# A nanobody on the surface of MoaE

The surface our nanobody covers belongs to molybdenum cofactor biosynthesis protein MoaE. It runs from near the N terminus along a beta strand, around a loop and onto a helix, with neighboring strand and helix residues at its edges. It offers a mixture of exposed backbone, nonpolar patches and charged side chains.

Here is the target: METPSQTRYTVALGPEPLHAAALSERVRADDCGAVVTMAGVVRDTSDDGRSVTGMEYEAYREMALRELEAIAREALRRWPACNIAMAHRVGTLRVGEASVVVAVGAPHRAEAFDACEYCIDELKARVEVWKREHYADGGDPRWLENRAGHP

And here is the starting nanobody: EVQLQASGGGLVQAGGSLRLSCAASGRTPGYNVMAWFRQAPGKEREFVTAINLIFLSTSYTDSVKGRFTISRDNAKNTVYLEMNSLKPEDTAVYYCATGNRPGGRSPLTPGDVYYWGQGTQVTVSS

A model of the two together, with the target as the first chain:
């Protein structure tokens, strides 16, 4: 159990709605002059132009949580003055709901932006999450690796 | 390191009310759950209630559901326990605790706790 070393980050995975403001509050500190929060939100359009009505996310829970924690620790080795919170939602989401939120508190905005970008980019590349789009035209839902859409 | 300061305990007659508070200091992102446990004389420490700071969900042990309410003040990094309709069996030392639950609603066990506060005594007389 990793207890004393976890003073600067938290990670979470669950079916409950995500609240970007809650993650922002977790990373606030008196020694942090900047907070950057990124929310990935379900859009009403797929990359191939189809109208989307919803999104379903699945994850290998234990592996996903280990990767989220690893990413946070990596970021803190590079930017040790940051505070980091990351959460991913699973289950069925509607258009407009957040699937992922990453928040970083840092002494200055450059670190906050850099660490937040690192965390979301690594999350998209490494965390074992799959998504399935639901379409307005009634076409069959398609399972996609979350990583497939990453730049 | 997180430091937890619990206060608000006291002596109250059965049917009465008390409000406990727990202020947390130190690095707040190191935990995502704040909870109350209690320990009666001769018994093991038991879970009472928790609030998840990411998902904003709450959980309660069955014996207090409907009588106790956990809430928080984000600006002060403080959680509260409103205890109503108190019974003699609620007599215990109440402990504030922090821990990490990746999911939103699971109760904590004592083994899941990262940091314990000092307890505050609640005594309910008949």

The structures are computed, and every verdict on binding is a prediction drawn from a modeled interface, with nothing measured. Numbering runs sequentially along each chain, without an antibody scheme. Each round makes two substitutions in the best binder so far, which we call the incumbent.

## Round 1: Positions 30 and 55

We begin with G to S at position 30 and F to H at position 55. The glycine makes a backbone hydrogen bond with target T7, while the phenylalanine lies across target A12, L13, G14, E16 and L18.

Computed binding goes down sharply, and we keep the starting design. No reliable pose emerges, so we can only infer a cause: histidine may be too polar for that patch, or serine may restrict a backbone that needs glycine's freedom.

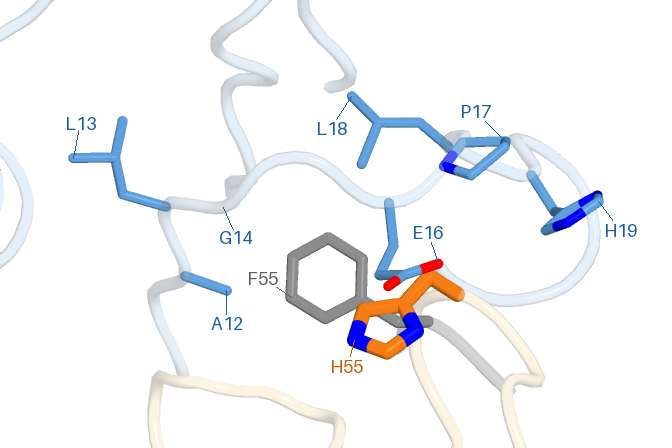
F to H at position 55 beside target A12 to G14 and E16 to H19, with the old side chain gray, the new one orange and target residues blue. The close-ups each come from a single predicted structure, whose polar contacts are dashed; some don't hold up in repeat predictions, and the text doesn't count them.

## Round 2: Positions 31 and 114

Next come Y to E at position 31 and Y to S at position 114. The first tyrosine hydrogen-bonds through its backbone to target R26, and the second bonds to target Q6.

The pair is predicted to be harmless but brings no gain, so the incumbent stays. Binder E31 keeps the backbone bond, while S114 has no lasting contact. Apparently neither ring is essential here.

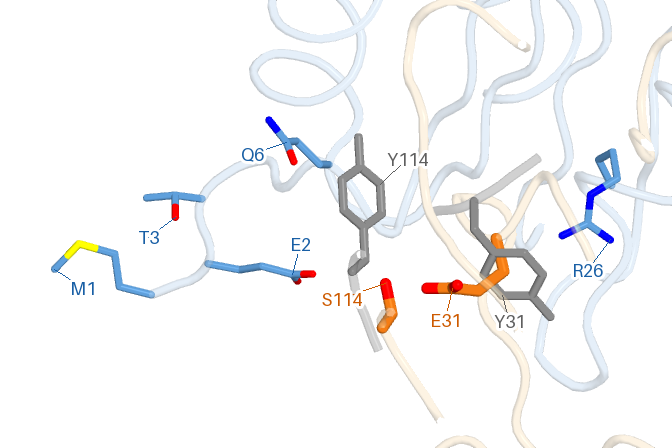
Y to E at position 31 and Y to S at position 114, with target M1 to T3, Q6 and R26.

## Round 3: Positions 53 and 105

Now take L to R at position 53 and R to F at position 105. The leucine rests against target R26, and the arginine forms a salt bridge with target E16.

This is predicted to be very harmful, and we discard it. The binder cannot be placed with confidence. Plausibly, the new arginine repels target R26, the lost salt bridge matters, or both.

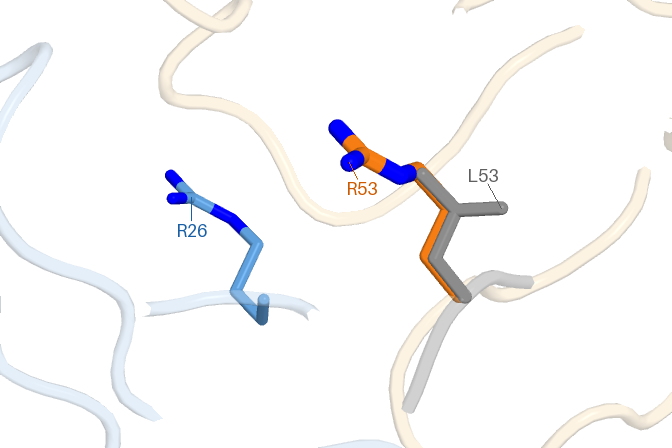
L to R at position 53, beside target R26.

## Round 4: Positions 55 and 102

Here we have F to L at position 55 and P to V at position 102. The phenylalanine covers the target's strand and loop from A12 to L18. The proline touches target L65 and shares a backbone hydrogen bond with target L13.

Computed binding goes down, and neither is kept. Binder L55 reaches only target A12 and E16, and V102 still meets target L65 but loses the hydrogen bond. New contacts from binder I54 and S57 seem insufficient to cover those losses.

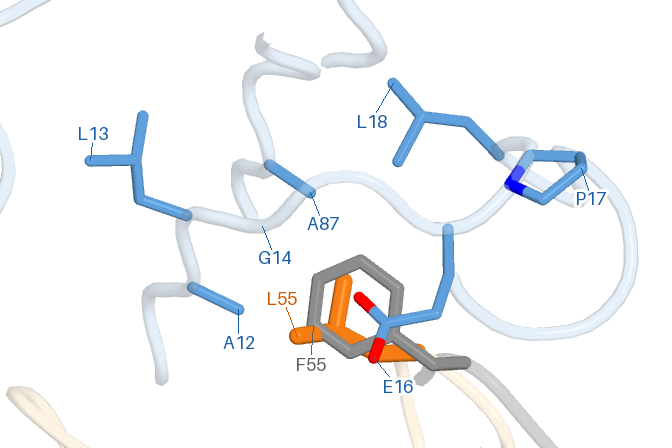
F to L at position 55, with target A12 to G14, E16 to L18 and A87.

## Round 5: Positions 53 and 102

This round brings L to E at position 53 and P to R at position 102. The leucine leans on target R26, and the proline meets target L13 and L65.

The combination is predicted to be harmful, so the incumbent stands. You might expect binder E53 to form a salt bridge with target R26, but it only lies against it. Binder R102 merely grazes target R61 and E62, and losing the proline's contacts is a likely cost.

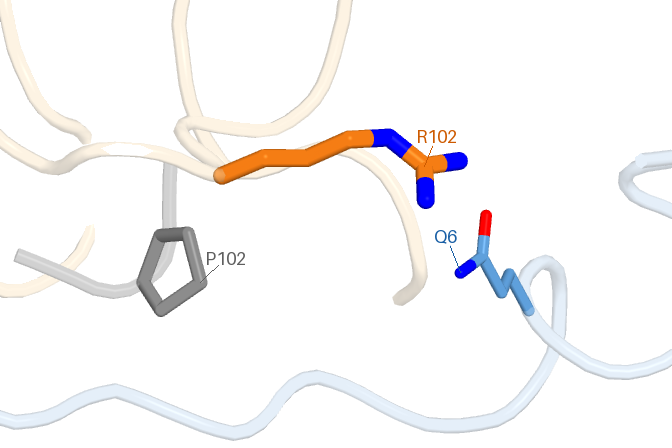
P to R at position 102, with the old binder laid onto the new pose and target Q6 drawn.

## Round 6: Positions 100 and 104

Consider N to S at position 100 and G to A at position 104. The asparagine brushes target T10 and V11, and the glycine's backbone bonds to target E16.

Computed binding holds about level, and we stay with the incumbent. Binder S100 has no regular partner, and A104 only skims target E16. The lost interactions probably contribute little.

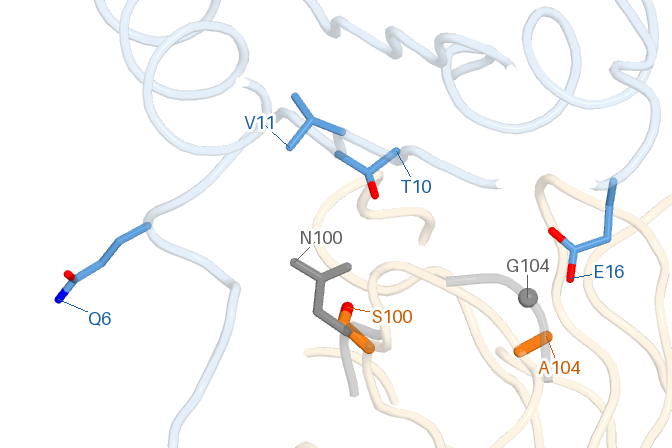
G to A at position 104 and N to S at position 100, with target Q6, T10, V11 and E16.

## Round 7: Positions 31 and 56

We move to Y to L at position 31 and L to Y at position 56. The old tyrosine has its backbone bond to target R26, and the old leucine sits on H19 and A22 of the target's helix.

Computed binding goes up, and both substitutions enter the incumbent. Each position keeps its partners, while binder R27 gains a salt bridge and a hydrogen bond with target E25, though it also nears the positive target R26. That rearrangement may help, as may a broad ring against the helix.

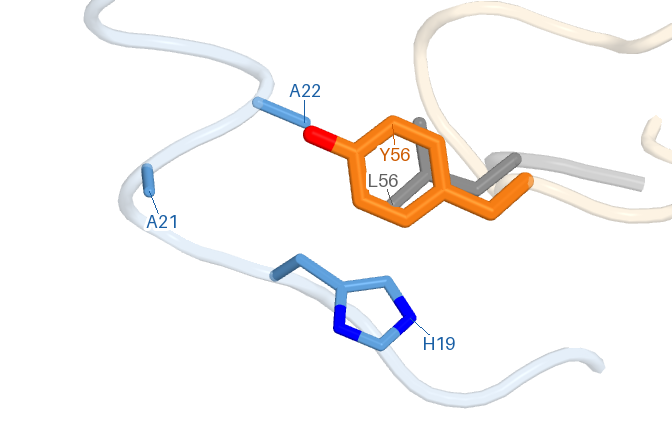
L to Y at position 56, against target H19, A21 and A22.

## Round 8: Positions 56 and 103

The next pair is Y to W at position 56 and G to D at position 103. The tyrosine covers target H19 and A22, and the glycine lightly touches target L13 and R61.

Together they are predicted to be helpful, and we carry both forward. Binder W56 extends to target A21, while D103 remains peripheral. Binder R72 takes over from R27 in the salt bridge with target E25. Wider coverage of the helix is a possible reason, but we cannot separate it from the aspartate's effect.

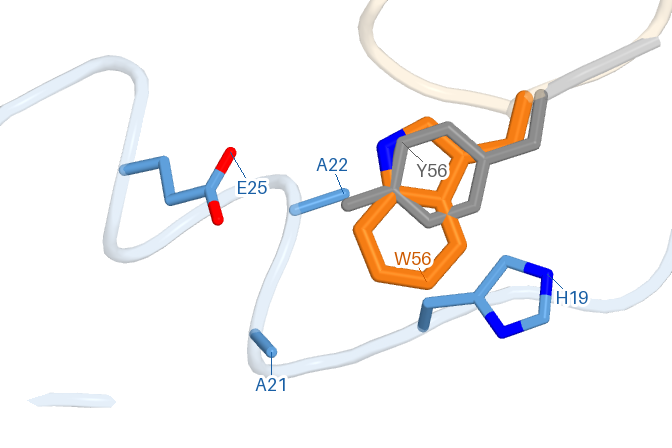
Y to W at position 56, with target H19, A21, A22 and E25.

## Round 9: Positions 29 and 114

Now we try P to D at position 29 and Y to N at position 114. In the incumbent, the proline nestles against target R8, Y9 and N83, and the tyrosine against target P4.

Down goes computed binding, and the pair is dropped. The pose shifts: binder D29 keeps target N83 and makes a backbone bond to target Q6, while N114 bonds to the backbone of target P4. These polar contacts seem a poor exchange for the lost packing.

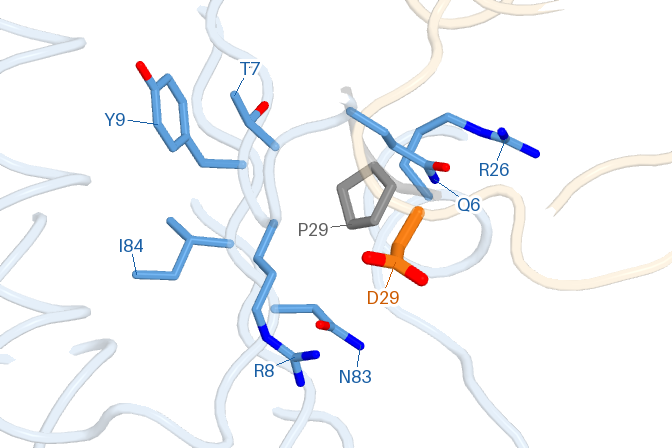
P to D at position 29, among target Q6 to Y9, R26, N83 and I84.

## Round 10: Positions 31 and 56

L to Y at position 31 and W to L at position 56 restore two starting residues. The outgoing leucine bonds through its backbone to target R26, and the tryptophan spans target H19, A21 and A22.

The reversal is predicted to be harmless, with the incumbent keeping its place. The backbone bond survives, and binder L56 falls short of target A21. This variant differs from the start only by D103, which hints that the aspartate contributes and cautions against crediting the large ring. The contacts do not settle it.

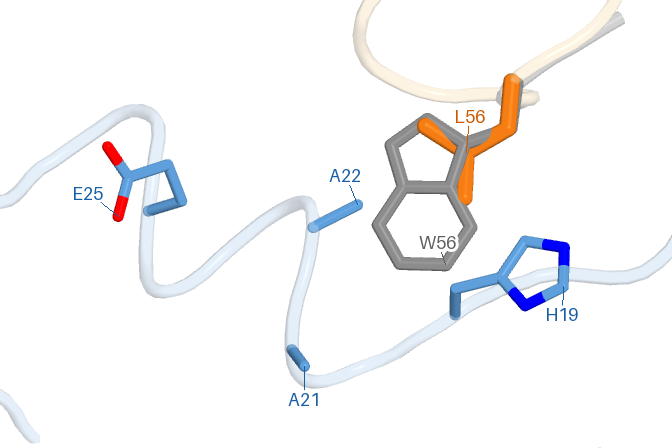
W to L at position 56, with target H19, A21, A22 and E25.

## Round 11: Positions 31 and 32

Two neighbors change: L to S at position 31 and N to E at position 32. The leucine's backbone bonds to target R26, and the asparagine bonds to target T10.

Computed binding goes down, so we keep neither. Binder S31 retains its bond, but E32 trades its own for contact with target A12. Farther away, binder P102 loses its backbone bond to target L13, suggesting a disturbed fit along the strand.

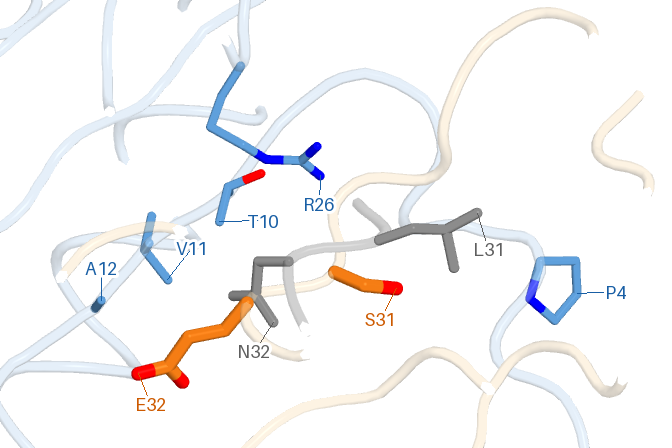
L to S at position 31 and N to E at position 32, with target P4, T10 to A12 and R26.

## Round 12: Positions 57 and 102

Next are S to D at position 57 and P to A at position 102. The serine just reaches target E16, and the proline engages target L13 and L65.

The pair is predicted to be harmful and is set aside. Binder A102 preserves the proline's contacts, while D57 presses a negative charge against target E16. Repulsion is the natural suspect, although losing proline's rigidity could also matter.

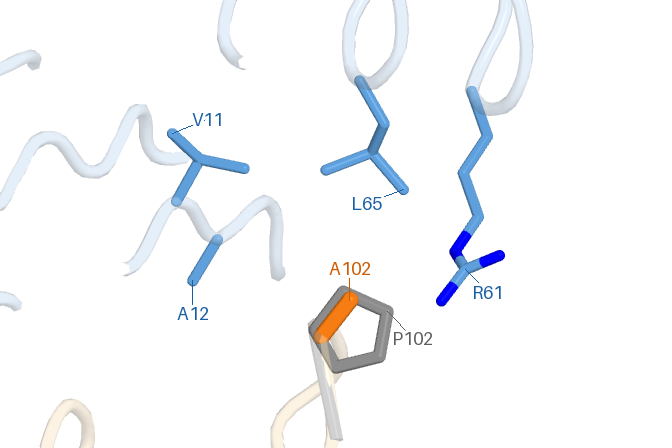
P to A at position 102, with target V11, A12, R61 and L65.

## Round 13: Positions 29 and 53

Take P to F at position 29 and L to S at position 53. The proline contacts target R8, Y9 and N83, and the leucine lies along target R26.

Computed binding goes down steeply, leaving the incumbent in place. Binder F29 adds target T10, R26 and V27, and S53 hydrogen-bonds to target R26. However, binder I54 leaves target L23, and binder R72 loses its salt bridge. The ring may wedge the surfaces apart, or serine may remove needed nonpolar support.

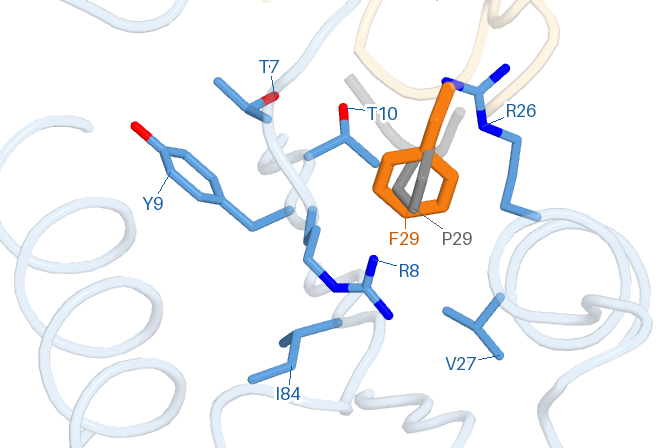
P to F at position 29, among target T7 to T10, R26, V27 and I84.

## Round 14: Positions 29 and 106

Now come P to L at position 29 and S to T at position 106. The proline again starts against target R8, Y9 and N83, while the serine has no consistent contact.

This is predicted to be helpful, and it becomes the incumbent. Binder L29 keeps those partners and adds target T10 and R26, with a backbone bond to the latter. Binder L31 gains target P4, though binder N32 loses its bond to target T10. Since binder T106 stays out of contact, the leucine's fit is the likelier explanation, but it is not tested alone.

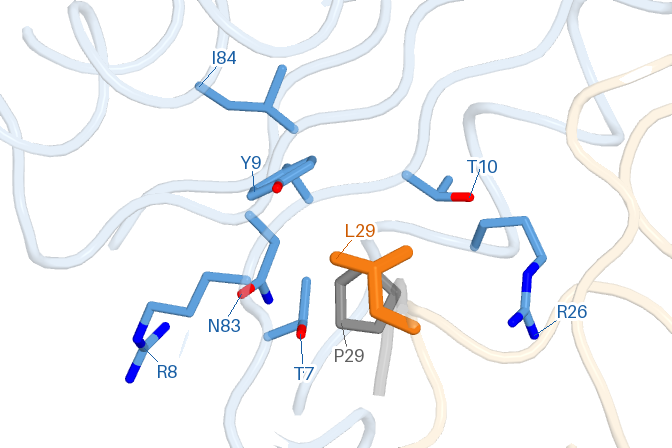
P to L at position 29, among target T7 to T10, R26, N83 and I84.

## Round 15: Positions 31 and 53

Here it is L to D at position 31 and L to I at position 53. The first leucine touches target P4 and bonds through its backbone to target R26, on which the second rests.

The result is predicted to be very harmful, and we leave it behind. Both positions keep target R26, but binder D31 loses target P4, and binder L29 loses target T10. Aspartate may be costly in place of that packing, yet glutamate was tolerated here in an earlier design, so isoleucine's different branching may share the blame.

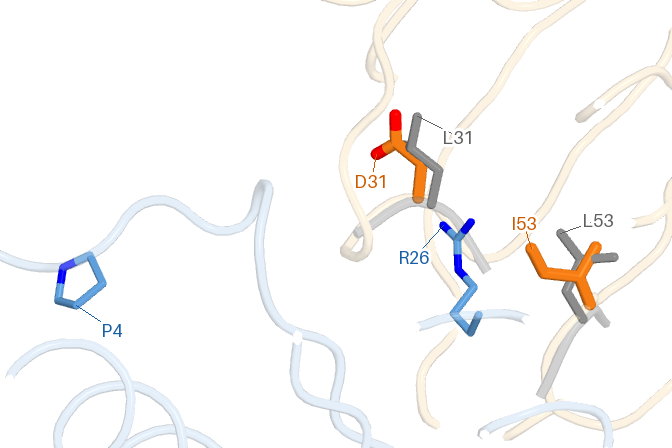
L to D at position 31 and L to I at position 53, with target P4 and R26.

## Round 16: Positions 29 and 55

We turn to L to S at position 29 and F to E at position 55. The leucine sits among target R8, Y9, T10, R26 and N83, and the phenylalanine on the target patch from A12 to L18.

Computed binding goes far down, and the incumbent remains. In a shifted pose, binder S29 touches only target V27 and N83, and E55 hardly meets its patch. Both sites lose nonpolar coverage, and an acid near target E16 probably adds to the cost.

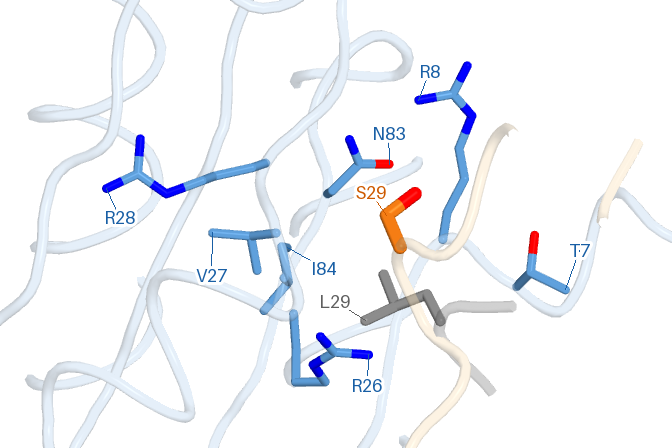
L to S at position 29, with target T7, R8, R26 to R28, N83 and I84.

## Round 17: Positions 53 and 56

This round pairs L to I at position 53 with W to M at position 56. The leucine lies on target R26, and the tryptophan on target H19, A21 and A22.

The change is predicted to be harmful and is not adopted. Binder M56 reaches only target H19. Binder I53 still touches target R26, but its neighbor I54 no longer does. Either loss could loosen the fit on the helix.

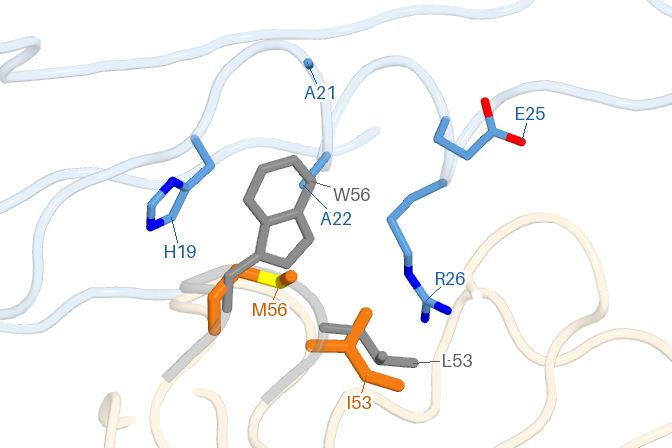
W to M at position 56 and L to I at position 53, with target H19, A21, A22, E25 and R26.

## What this target wants

The best design is the incumbent from round 14, with computed binding far above the start. It carries P to L at position 29, Y to L at position 31, L to W at position 56, G to D at position 103 and S to T at position 106.

Its sequence is: EVQLQASGGGLVQAGGSLRLSCAASGRTLGLNVMAWFRQAPGKEREFVTAINLIFWSTSYTDSVKGRFTISRDNAKNTVYLEMNSLKPEDTAVYYCATGNRPDGRTPLTPGDVYYWGQGTQVTVSS

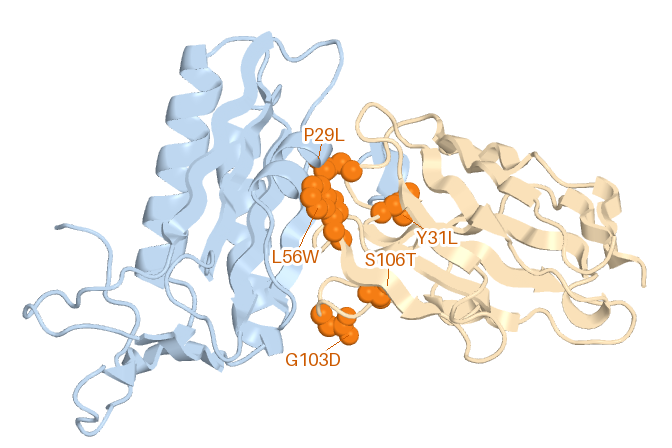
The whole final complex, with the target pale blue, the binder pale orange and side chains that differ from the start as orange spheres.

Because substitutions come in pairs, our lessons about single positions are inferences. The predictions favor well-fitted nonpolar side chains: leucine at binder position 29 among target R8, Y9, T10, R26 and N83, phenylalanine at 55 across the target's strand and loop, and binder L53 and I54 against target R26. Position 56 seems to need a side chain covering target H19 and A22, as tryptophan, tyrosine and leucine all do.

The predictions also favor proline at binder position 102, with its backbone bond to target L13. Position 31 keeps its backbone bond to target R26 with every side chain tried, and in the best design its leucine also meets target P4.

They argue against acids at binder positions 55 and 57 near target E16, small polar residues at 29, and replacing the leucine at 53, even with isoleucine. Above all, they favor keeping the existing packing intact, since extra bulk or a new hydrogen bond does not reliably repay its loss.